Target, the DUF4873 domain-containing protein from Nocardia colli: MAQRSAADRSPHAGADYYGDATLVVRGVEVPVRLELRGYPEPTDGVYRWVGRIEANDALTEILGDEQRTACVVRAGADARPAVVGDRDLWDRYRIMGKSTPPYPLP

Starting nanobody (both chains are numbered sequentially): EVQLVESGGGLVQAGGSLRLFCAASGFISSKGFAAWLRQAPGKRREWVALITSRGTTMYADSVKDRFTISRDNAKNTVSLQMNSLKPEDTAIYFCARLTDSRKLLWGQGTQVTVSS

Structure prediction before any mutation:
């Protein structure tokens, strides 16, 4: 049986999107890098997407210890409502949304 | 309640320069970011520039390399140097500052008009 390629071991191999984005939070645009992955929720069929935002000085100053703050995430031309918060020990915020993601679906 | 007051706006010809200032009526901690936003007639308010408490700056693509945000923590002021102005820079410019309570304070704005 053939082994998986070395590319499958990258730290972002499981992401549906990894790259630049813009978060709009409290009227301020924050350029970020983030990783997103999505799945159809089996209990209601609504597509969900979730990920982490790489540590970002401006975002930490805006959000602090907030658990759930409304935002808009823009990747390229696509802007989608999302919720951001729950900073981890490495100052990376969780971001999540429902329905259409800000990245192309496969 | 602390208030932000913008100044330095006015009428300028295309290619010219203006410097905006944002002053606080009282104490605001220097540990929060400061930002400039603008709103043109009939358009949404848009982000222009941001400077963090550590001095990291960020700019909208439309103003990058033409505008410079800076802060003077001793005077508790924030400024925006605007060079190579274009008619599409015409807008009301607003200062925003994050307080220690993570409340965002806004100024009332200053008009900038760039004529061709």
């Amino acid at each position: 049986m053939a082994q998986r390629s070395a590319a499958d071991r990258s730290p972002h191999a499981g992401a549906d999107y990894y790259g630049d984005a813009t978060l709009v939070v409290r009227g301020v645009e924050v350029p970020v890098r983030l990783e997103l992955r999505g799945y159809p929720e089996p209990t209601d069929g609504v597509y969900r997407w979730v990920g982490r935002i790489e540590a970002n000085d401006a975002l930490t100053e805006i959000l602090g210890d907030e658990q759930r703050t409304a935002c808009v995430v823009r990747a390229g031309a696509d802007a989608r409502p999302a919720v951001v918060g729950d900073r981890d020990l490495w100052d990376r915020y969780r971001i999540m949304g429902k329905s259409t993601p800000p990245y192309p679906l496969p | 309640e602390v208030q932000l007051v913008e100044s330095g706006g006015g009428l300028v010809q295309a290619g010219g320069s203006l410097r905006l200032f944002c002053a606080a009526s009282g104490f605001i901690s220097s540990k929060g970011f400061a930002a400039w936003l603008r709103q043109a007639p009939g358009k949404r308010r848009e982000w222009v520039a941001l400077i963090t408490s550590r001095g990291t700056t960020m700019y909208a693509d439309s103003v990058k390399d033409r505008f410079t945000i800076s802060r003077d923590n001793a005077k508790n002021t924030v400024s925006l140097q605007m060079n190579s102005l274009k008619p599409e820079d015409t807008a009301i410019y607003f200062c925003a500052r994050l307080t220690d309570s993570r409340k965002l304070l806004w100024g009332q704005g200053t008009q900038v008009t760039v004529s061709s």

All structures and effects reported here are computed predictions, not measurements.

## Variant 1: K31Y+R54N

Compared with the starting design, the first baseline, K31Y+R54N shows a predicted loss of affinity and is discarded. In CDR1, K31 only grazes target E61, whereas R54 in CDR2 forms a salt bridge with target D57. Neutral asparagine cannot replace that charge pairing, a plausible cause, although the variant has no reliable pose to inspect.

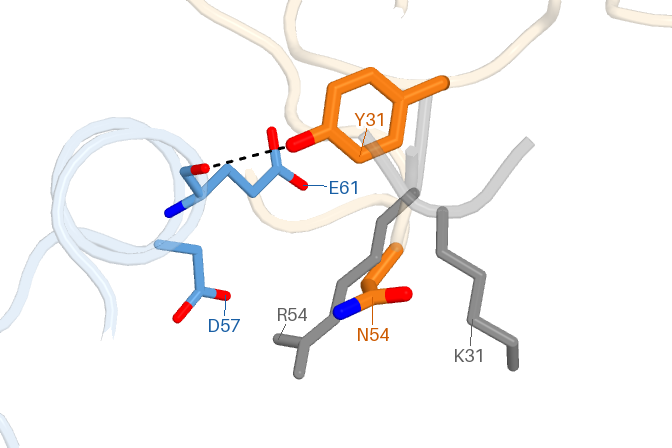
K31Y+R54N near target D57 and E61, with old side chains gray, new ones orange and target residues blue. Each close-up shows one of several predicted models, with close polar atoms joined by dashes; some don't hold up in repeat predictions, and the text doesn't count them.

## Variant 2: F33Y+S53D

Modelled binding of F33Y+S53D is weaker than the baseline's, so neither mutation is kept. F33 rests against target V28 and I62, and S53 hydrogen-bonds to target E61. The new pose is uncertain, but tyrosine may bring a hydroxyl into a nonpolar patch, and aspartate may repel the glutamate.

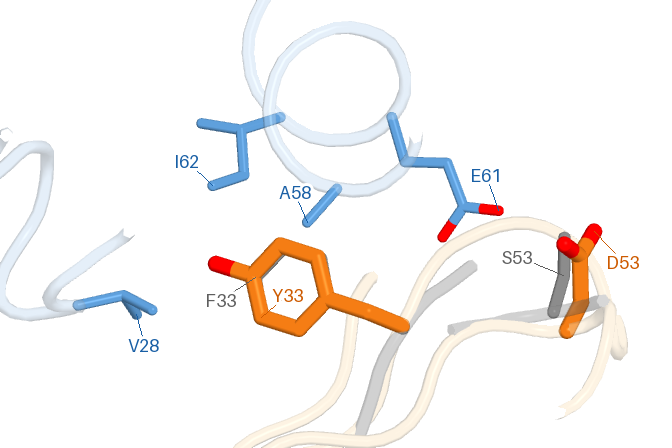
F33Y+S53D laid onto the baseline pose, with target V28, A58, E61 and I62.

## Variant 3: L50I

Once L50I is made, the predicted interaction is strengthened, and this becomes the baseline. In CDR2, leucine only brushes target V28 and A58, while isoleucine packs against target P31. Binder F33 also gains contact with target A58, and binder T56 with target D57. Branching closer to the backbone seems to give a snugger fit.

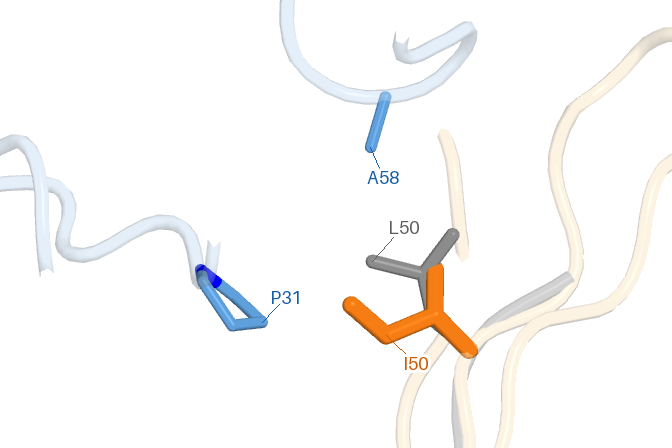
L50I with target P31 and A58, the old binder laid onto the new pose.

## Variant 4: T56N

Set against the baseline, T56N is about equal in predicted binding, and threonine stays. Asparagine keeps the hydrogen bond to target D57 but loses the packing against it, suggesting that the polar contact matters more here.

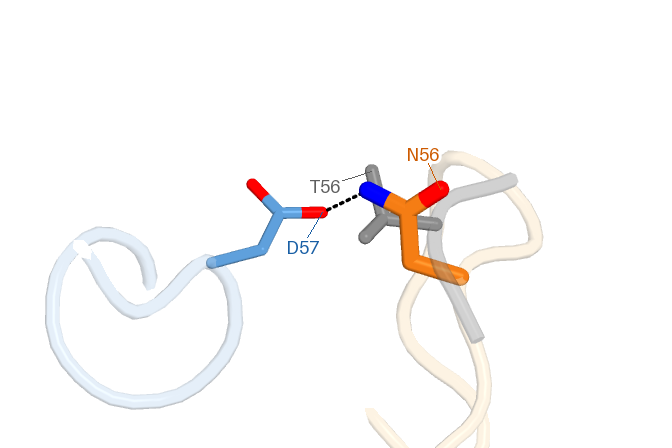
T56N beside target D57.

## Variant 5: G32L+L104F

With G32L+L104F, predicted binding improves, giving a new baseline. Residue 32 skims target E61 before and after. In CDR3, L104 contacts target V28, while the larger phenylalanine also reaches target R26 and I62. Framework R44 and W47 gain contacts with target R74 and E29, respectively, and binder R102 no longer crowds the like charge of target R26. The ring is the likelier contributor, but the mutations are not separated.

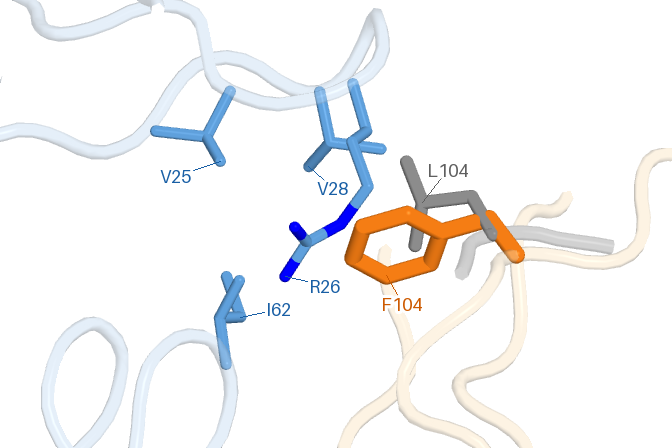
L104F with target V25, R26, V28 and I62, the old binder laid onto the new pose.

## Variant 6: D100S+K103E

After D100S+K103E, the expected affinity is about the same, and the baseline stands. Neither CDR3 position holds the target steadily beforehand, and E103 merely grazes target R26. Binder L98 gains packing on target I62, perhaps offsetting the contacts that binder F33 loses with target V28 and E61.

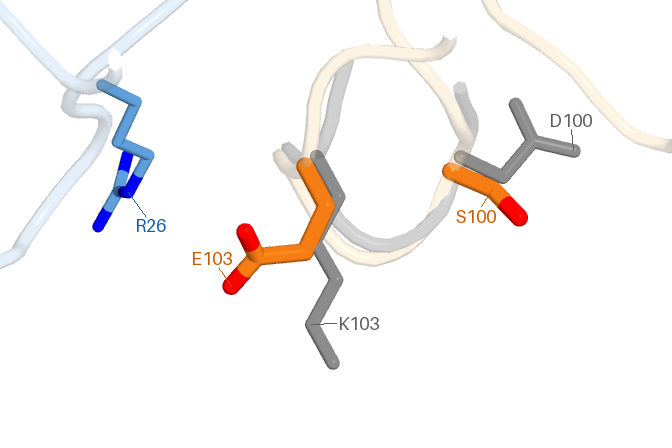
D100S+K103E near target R26.

## Variant 7: S53A+L98M+F104D

Relative to the baseline, S53A+L98M+F104D shows a large predicted loss of affinity and is dropped. No dependable pose emerges. Alanine lacks the hydroxyl that S53 offers target E61, and methionine alters a CDR3 side chain lying against that same residue. Replacing the F104 ring with a charge beside target V28 and I62 is probably costly too.

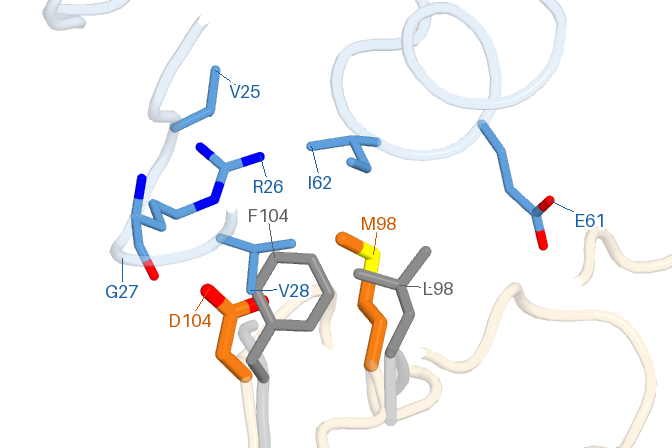
F104D and L98M laid onto the baseline pose, with target V25 to V28, E61 and I62.

## Variant 8: G55D+K103E

Computed binding of G55D+K103E is on par with the baseline, which is retained. Position 55 in CDR2 has no lasting target contact as either residue, and E103 again only brushes target R26. Both sites appear peripheral enough to tolerate an acid.

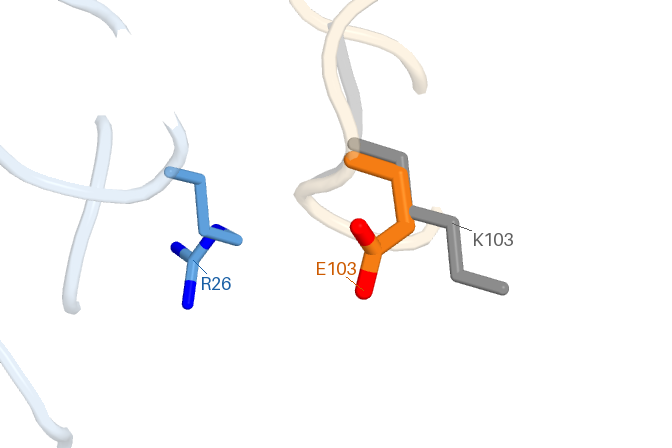
K103E near target R26.

## Variant 9: F33M+A96W

Once F33M+A96W is made, the modelled interaction is undermined, and the pair is set aside. Methionine keeps the contacts of F33. W96 in CDR3 packs on target V28, which alanine only grazes, and hydrogen-bonds to the backbone of target R26. However, binder F104 shifts from target V28 to G27, and binder W47 and R102 each lose a backbone hydrogen bond. The bulky tryptophan may displace more useful contacts than it adds.

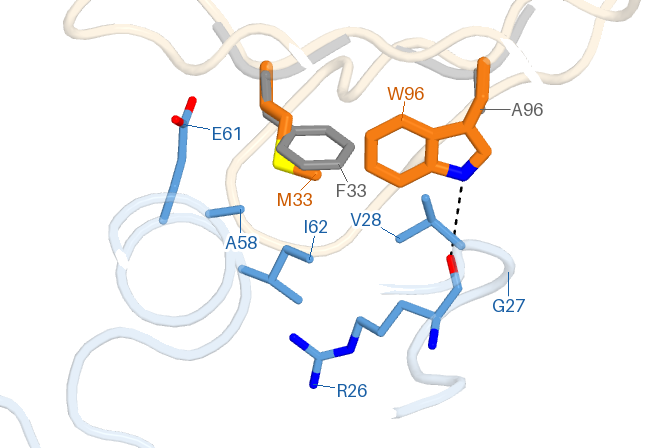
F33M+A96W with target R26, G27, V28, A58, E61 and I62.

## Variant 10: R54V+T56L

Against the baseline, R54V+T56L is far inferior in predicted binding and is not kept. Both original residues engage target D57, through a salt bridge and a hydrogen bond. The variant cannot be placed with confidence, but two hydrocarbon side chains could supply neither interaction to the carboxylate.

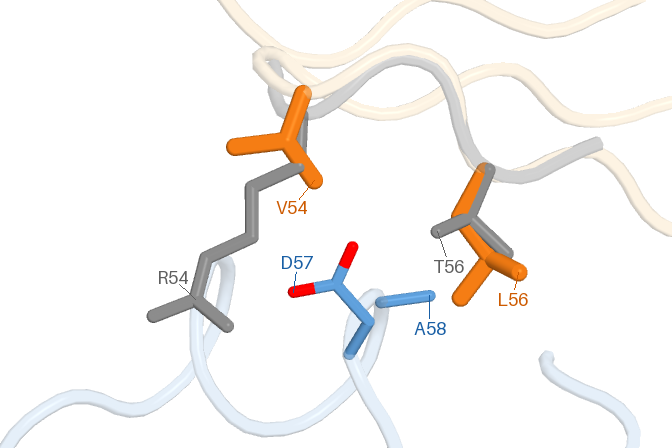
R54V+T56L laid onto the baseline pose, with target D57 and A58.

## Variant 11: I50A+S53K

With I50A+S53K, predicted binding suffers, so the baseline holds. Alanine gives up the light contacts of I50 with target E29, V30, P31 and A58. K53 keeps the backbone hydrogen bond to target E61 and lies against it, but loses serine's second hydrogen bond and forms no salt bridge. An opposite charge nearby does not guarantee a pairing, and either mutation could explain the decline.

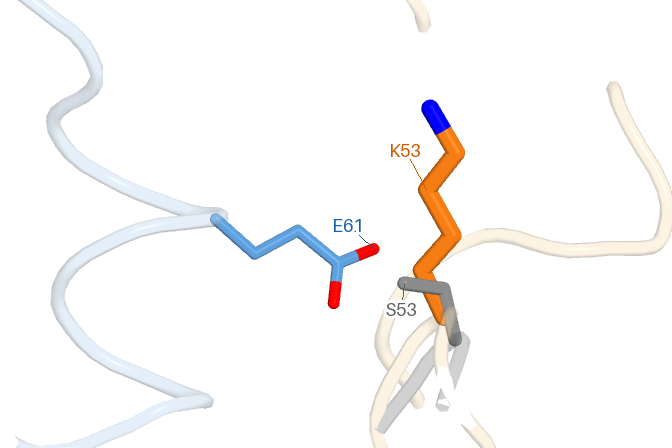
S53K beside target E61.

## Variant 12: S53Q+R54K+L98W

After S53Q+R54K+L98W, the expected affinity is much lower, and all three are discarded. The pose is unresolved. Glutamine and tryptophan enlarge two residues already touching target E61 and may crowd it. Lysine keeps the charge facing target D57 but lacks arginine's reach and hydrogen-bonding geometry.

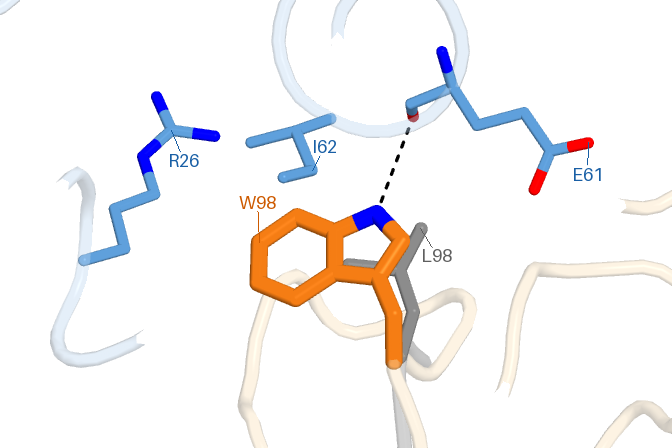
L98W with target R26, E61 and I62.

## Variant 13: L32E+F33N+T52R

In comparison to the baseline, L32E+F33N+T52R shows a steep predicted drop in affinity and is dropped, with no credible pose. L32E puts an acid near target E61, and F33N removes the ring covering target V28, A58, E61 and I62. T52 fits against target D57 and A58 and hydrogen-bonds to the former, in a space that may be too small for arginine.

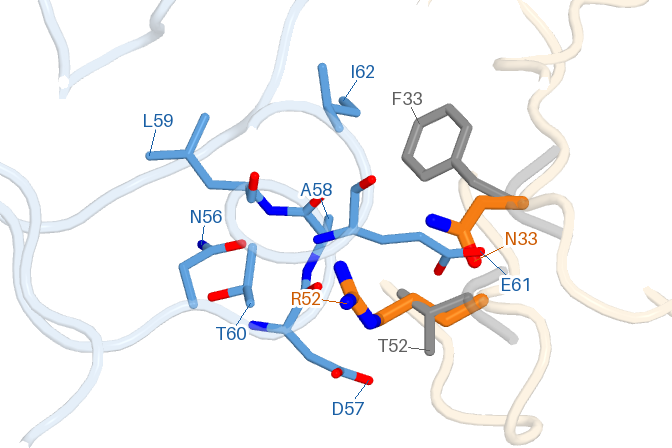
F33N and T52R laid onto the baseline pose, with target N56 to I62.

## Variant 14: F33K+A96L+R102M

Modelled binding of F33K+A96L+R102M is far weaker than the baseline's, and it goes no further. Without a trustworthy pose, the causes are inferred. Lysine brings charge to the hydrophobic site of F33, and leucine adds bulk near target V28. R102 in CDR3 hydrogen-bonds to target R26 through its backbone and to the backbone of target E61, and methionine's side chain cannot donate the latter bond.

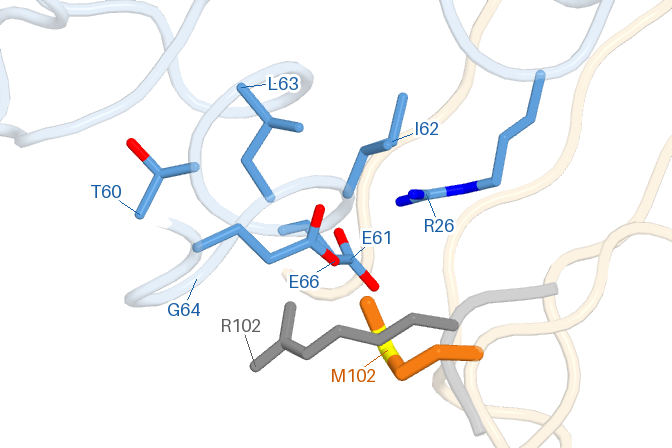
R102M laid onto the baseline pose, with target R26, T60 to G64 and E66.

## Variant 15: I50W+R102E

Once I50W+R102E is made, the predicted interaction is severely undermined, leaving the baseline unchanged and the variant's placement uncertain. Tryptophan may overfill the space beside target P31 and A58. Glutamate cannot take over the bond from R102 to the backbone of target E61, and it brings negative charge to an acidic region.

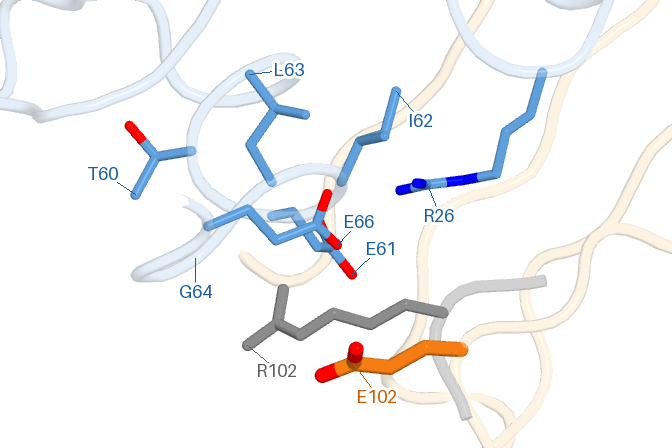
R102E laid onto the baseline pose, with target R26, T60 to G64 and E66.

## Variant 16: I50L+R102L

Set against the baseline, I50L+R102L is far inferior in computed binding and is discarded. It too lacks a convincing pose. I50L reverses an earlier gain, but the starting design docks with leucine there. Suspicion therefore also falls on R102L, the third replacement to remove arginine's hydrogen-bond donors, though none is tested alone.

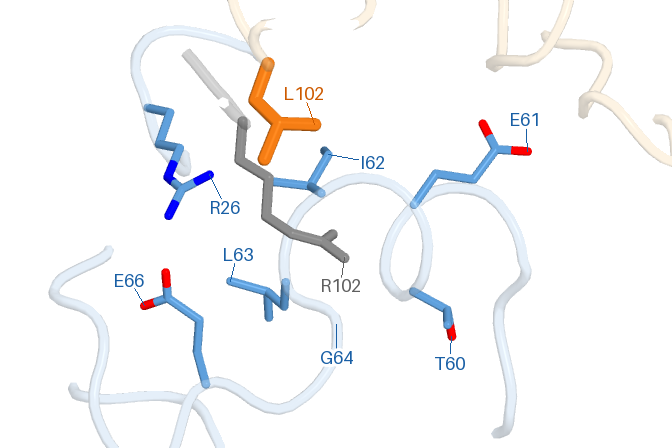
R102L with target R26, T60 to G64 and E66.

## Variant 17: S29D+D100S+K103E

With S29D+D100S+K103E, predicted binding improves, and all three enter the baseline. D100S+K103E made little difference in variant 6, which points to S29D in CDR1, alone or in combination with them. None of these positions touches the target steadily before or after, so the contacts do not explain the gain.

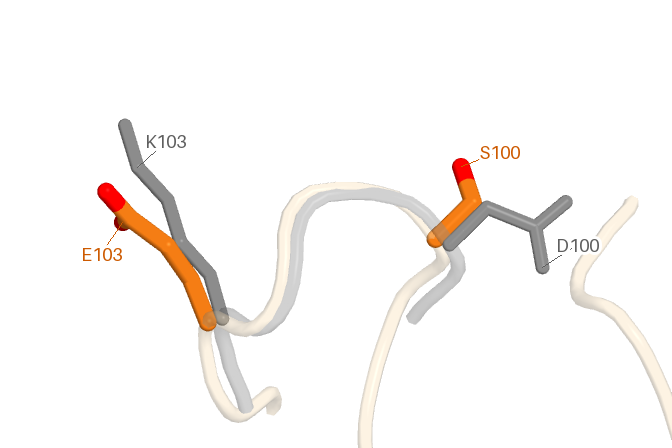
D100S and K103E, with no target residue close enough to be drawn.

## Variant 18: F104A

After F104A, the expected affinity is much lower, and phenylalanine stays. Alanine only grazes target R26 and V28 and no longer reaches target I62. Binder W106 also loses its packing on target V28, while binder L98 gains contact with target I62. This single mutation indicates that a large side chain at 104 supports the hydrophobic interface.

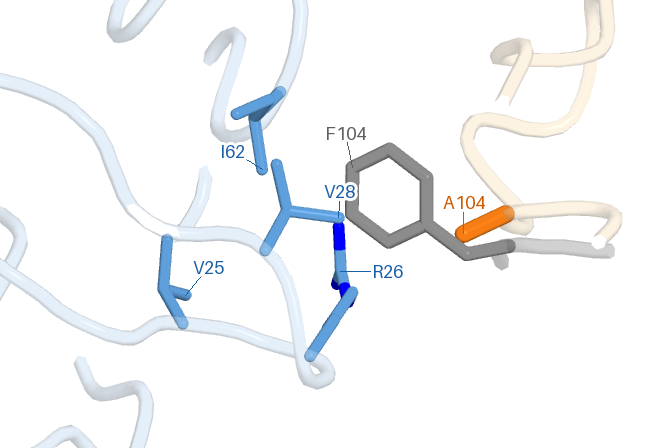
F104A with target V25, R26, V28 and I62.

## The resulting design

The best design is variant 17, carrying S29D+G32L+L50I+D100S+K103E+L104F. Its predicted binding is far stronger than that of the start, and its interface is modelled with moderate confidence.

Final sequence: EVQLVESGGGLVQAGGSLRLFCAASGFIDSKLFAAWLRQAPGKRREWVAIITSRGTTMYADSVKDRFTISRDNAKNTVSLQMNSLKPEDTAIYFCARLTSSREFLWGQGTQVTVSS

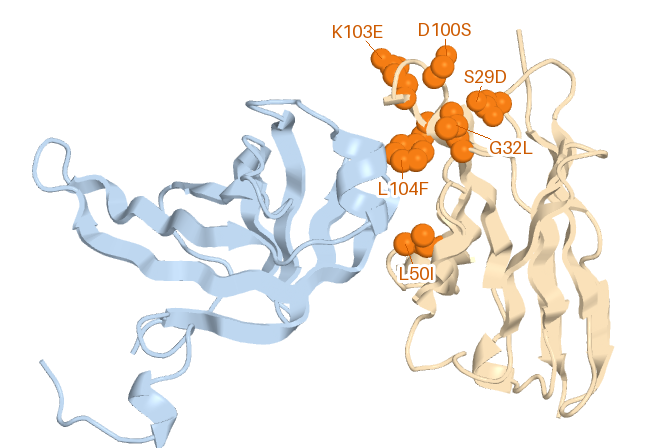
The final complex, target pale blue and binder pale orange, with side chains that differ from the start as orange spheres.

The predictions favor a binder that covers the hydrophobic patch between the target's strand at V28 and its helix at A58 and I62. Large nonpolar side chains suit this role, with phenylalanine at binder positions 33 and 104. Isoleucine is preferred at binder position 50, while binder W47 and M58 cover target P31.

The helix's acids call for well-placed polar partners. Target D57 pairs with binder R54 and small hydrogen-bonding residues at 52 and 56. Target E61 takes hydrogen bonds from binder S53 and R102, with binder L98 packed alongside.

The predictions disfavor shrinking residue 104. Less certainly, because these mutations come in groups, they disfavor polar or charged residues at 33 and 104, tryptophan at 50, 96 or 98, and replacing S53, R54 or R102. Peripheral binder positions 29, 55, 100 and 103 tolerate the changes in charge that were tried.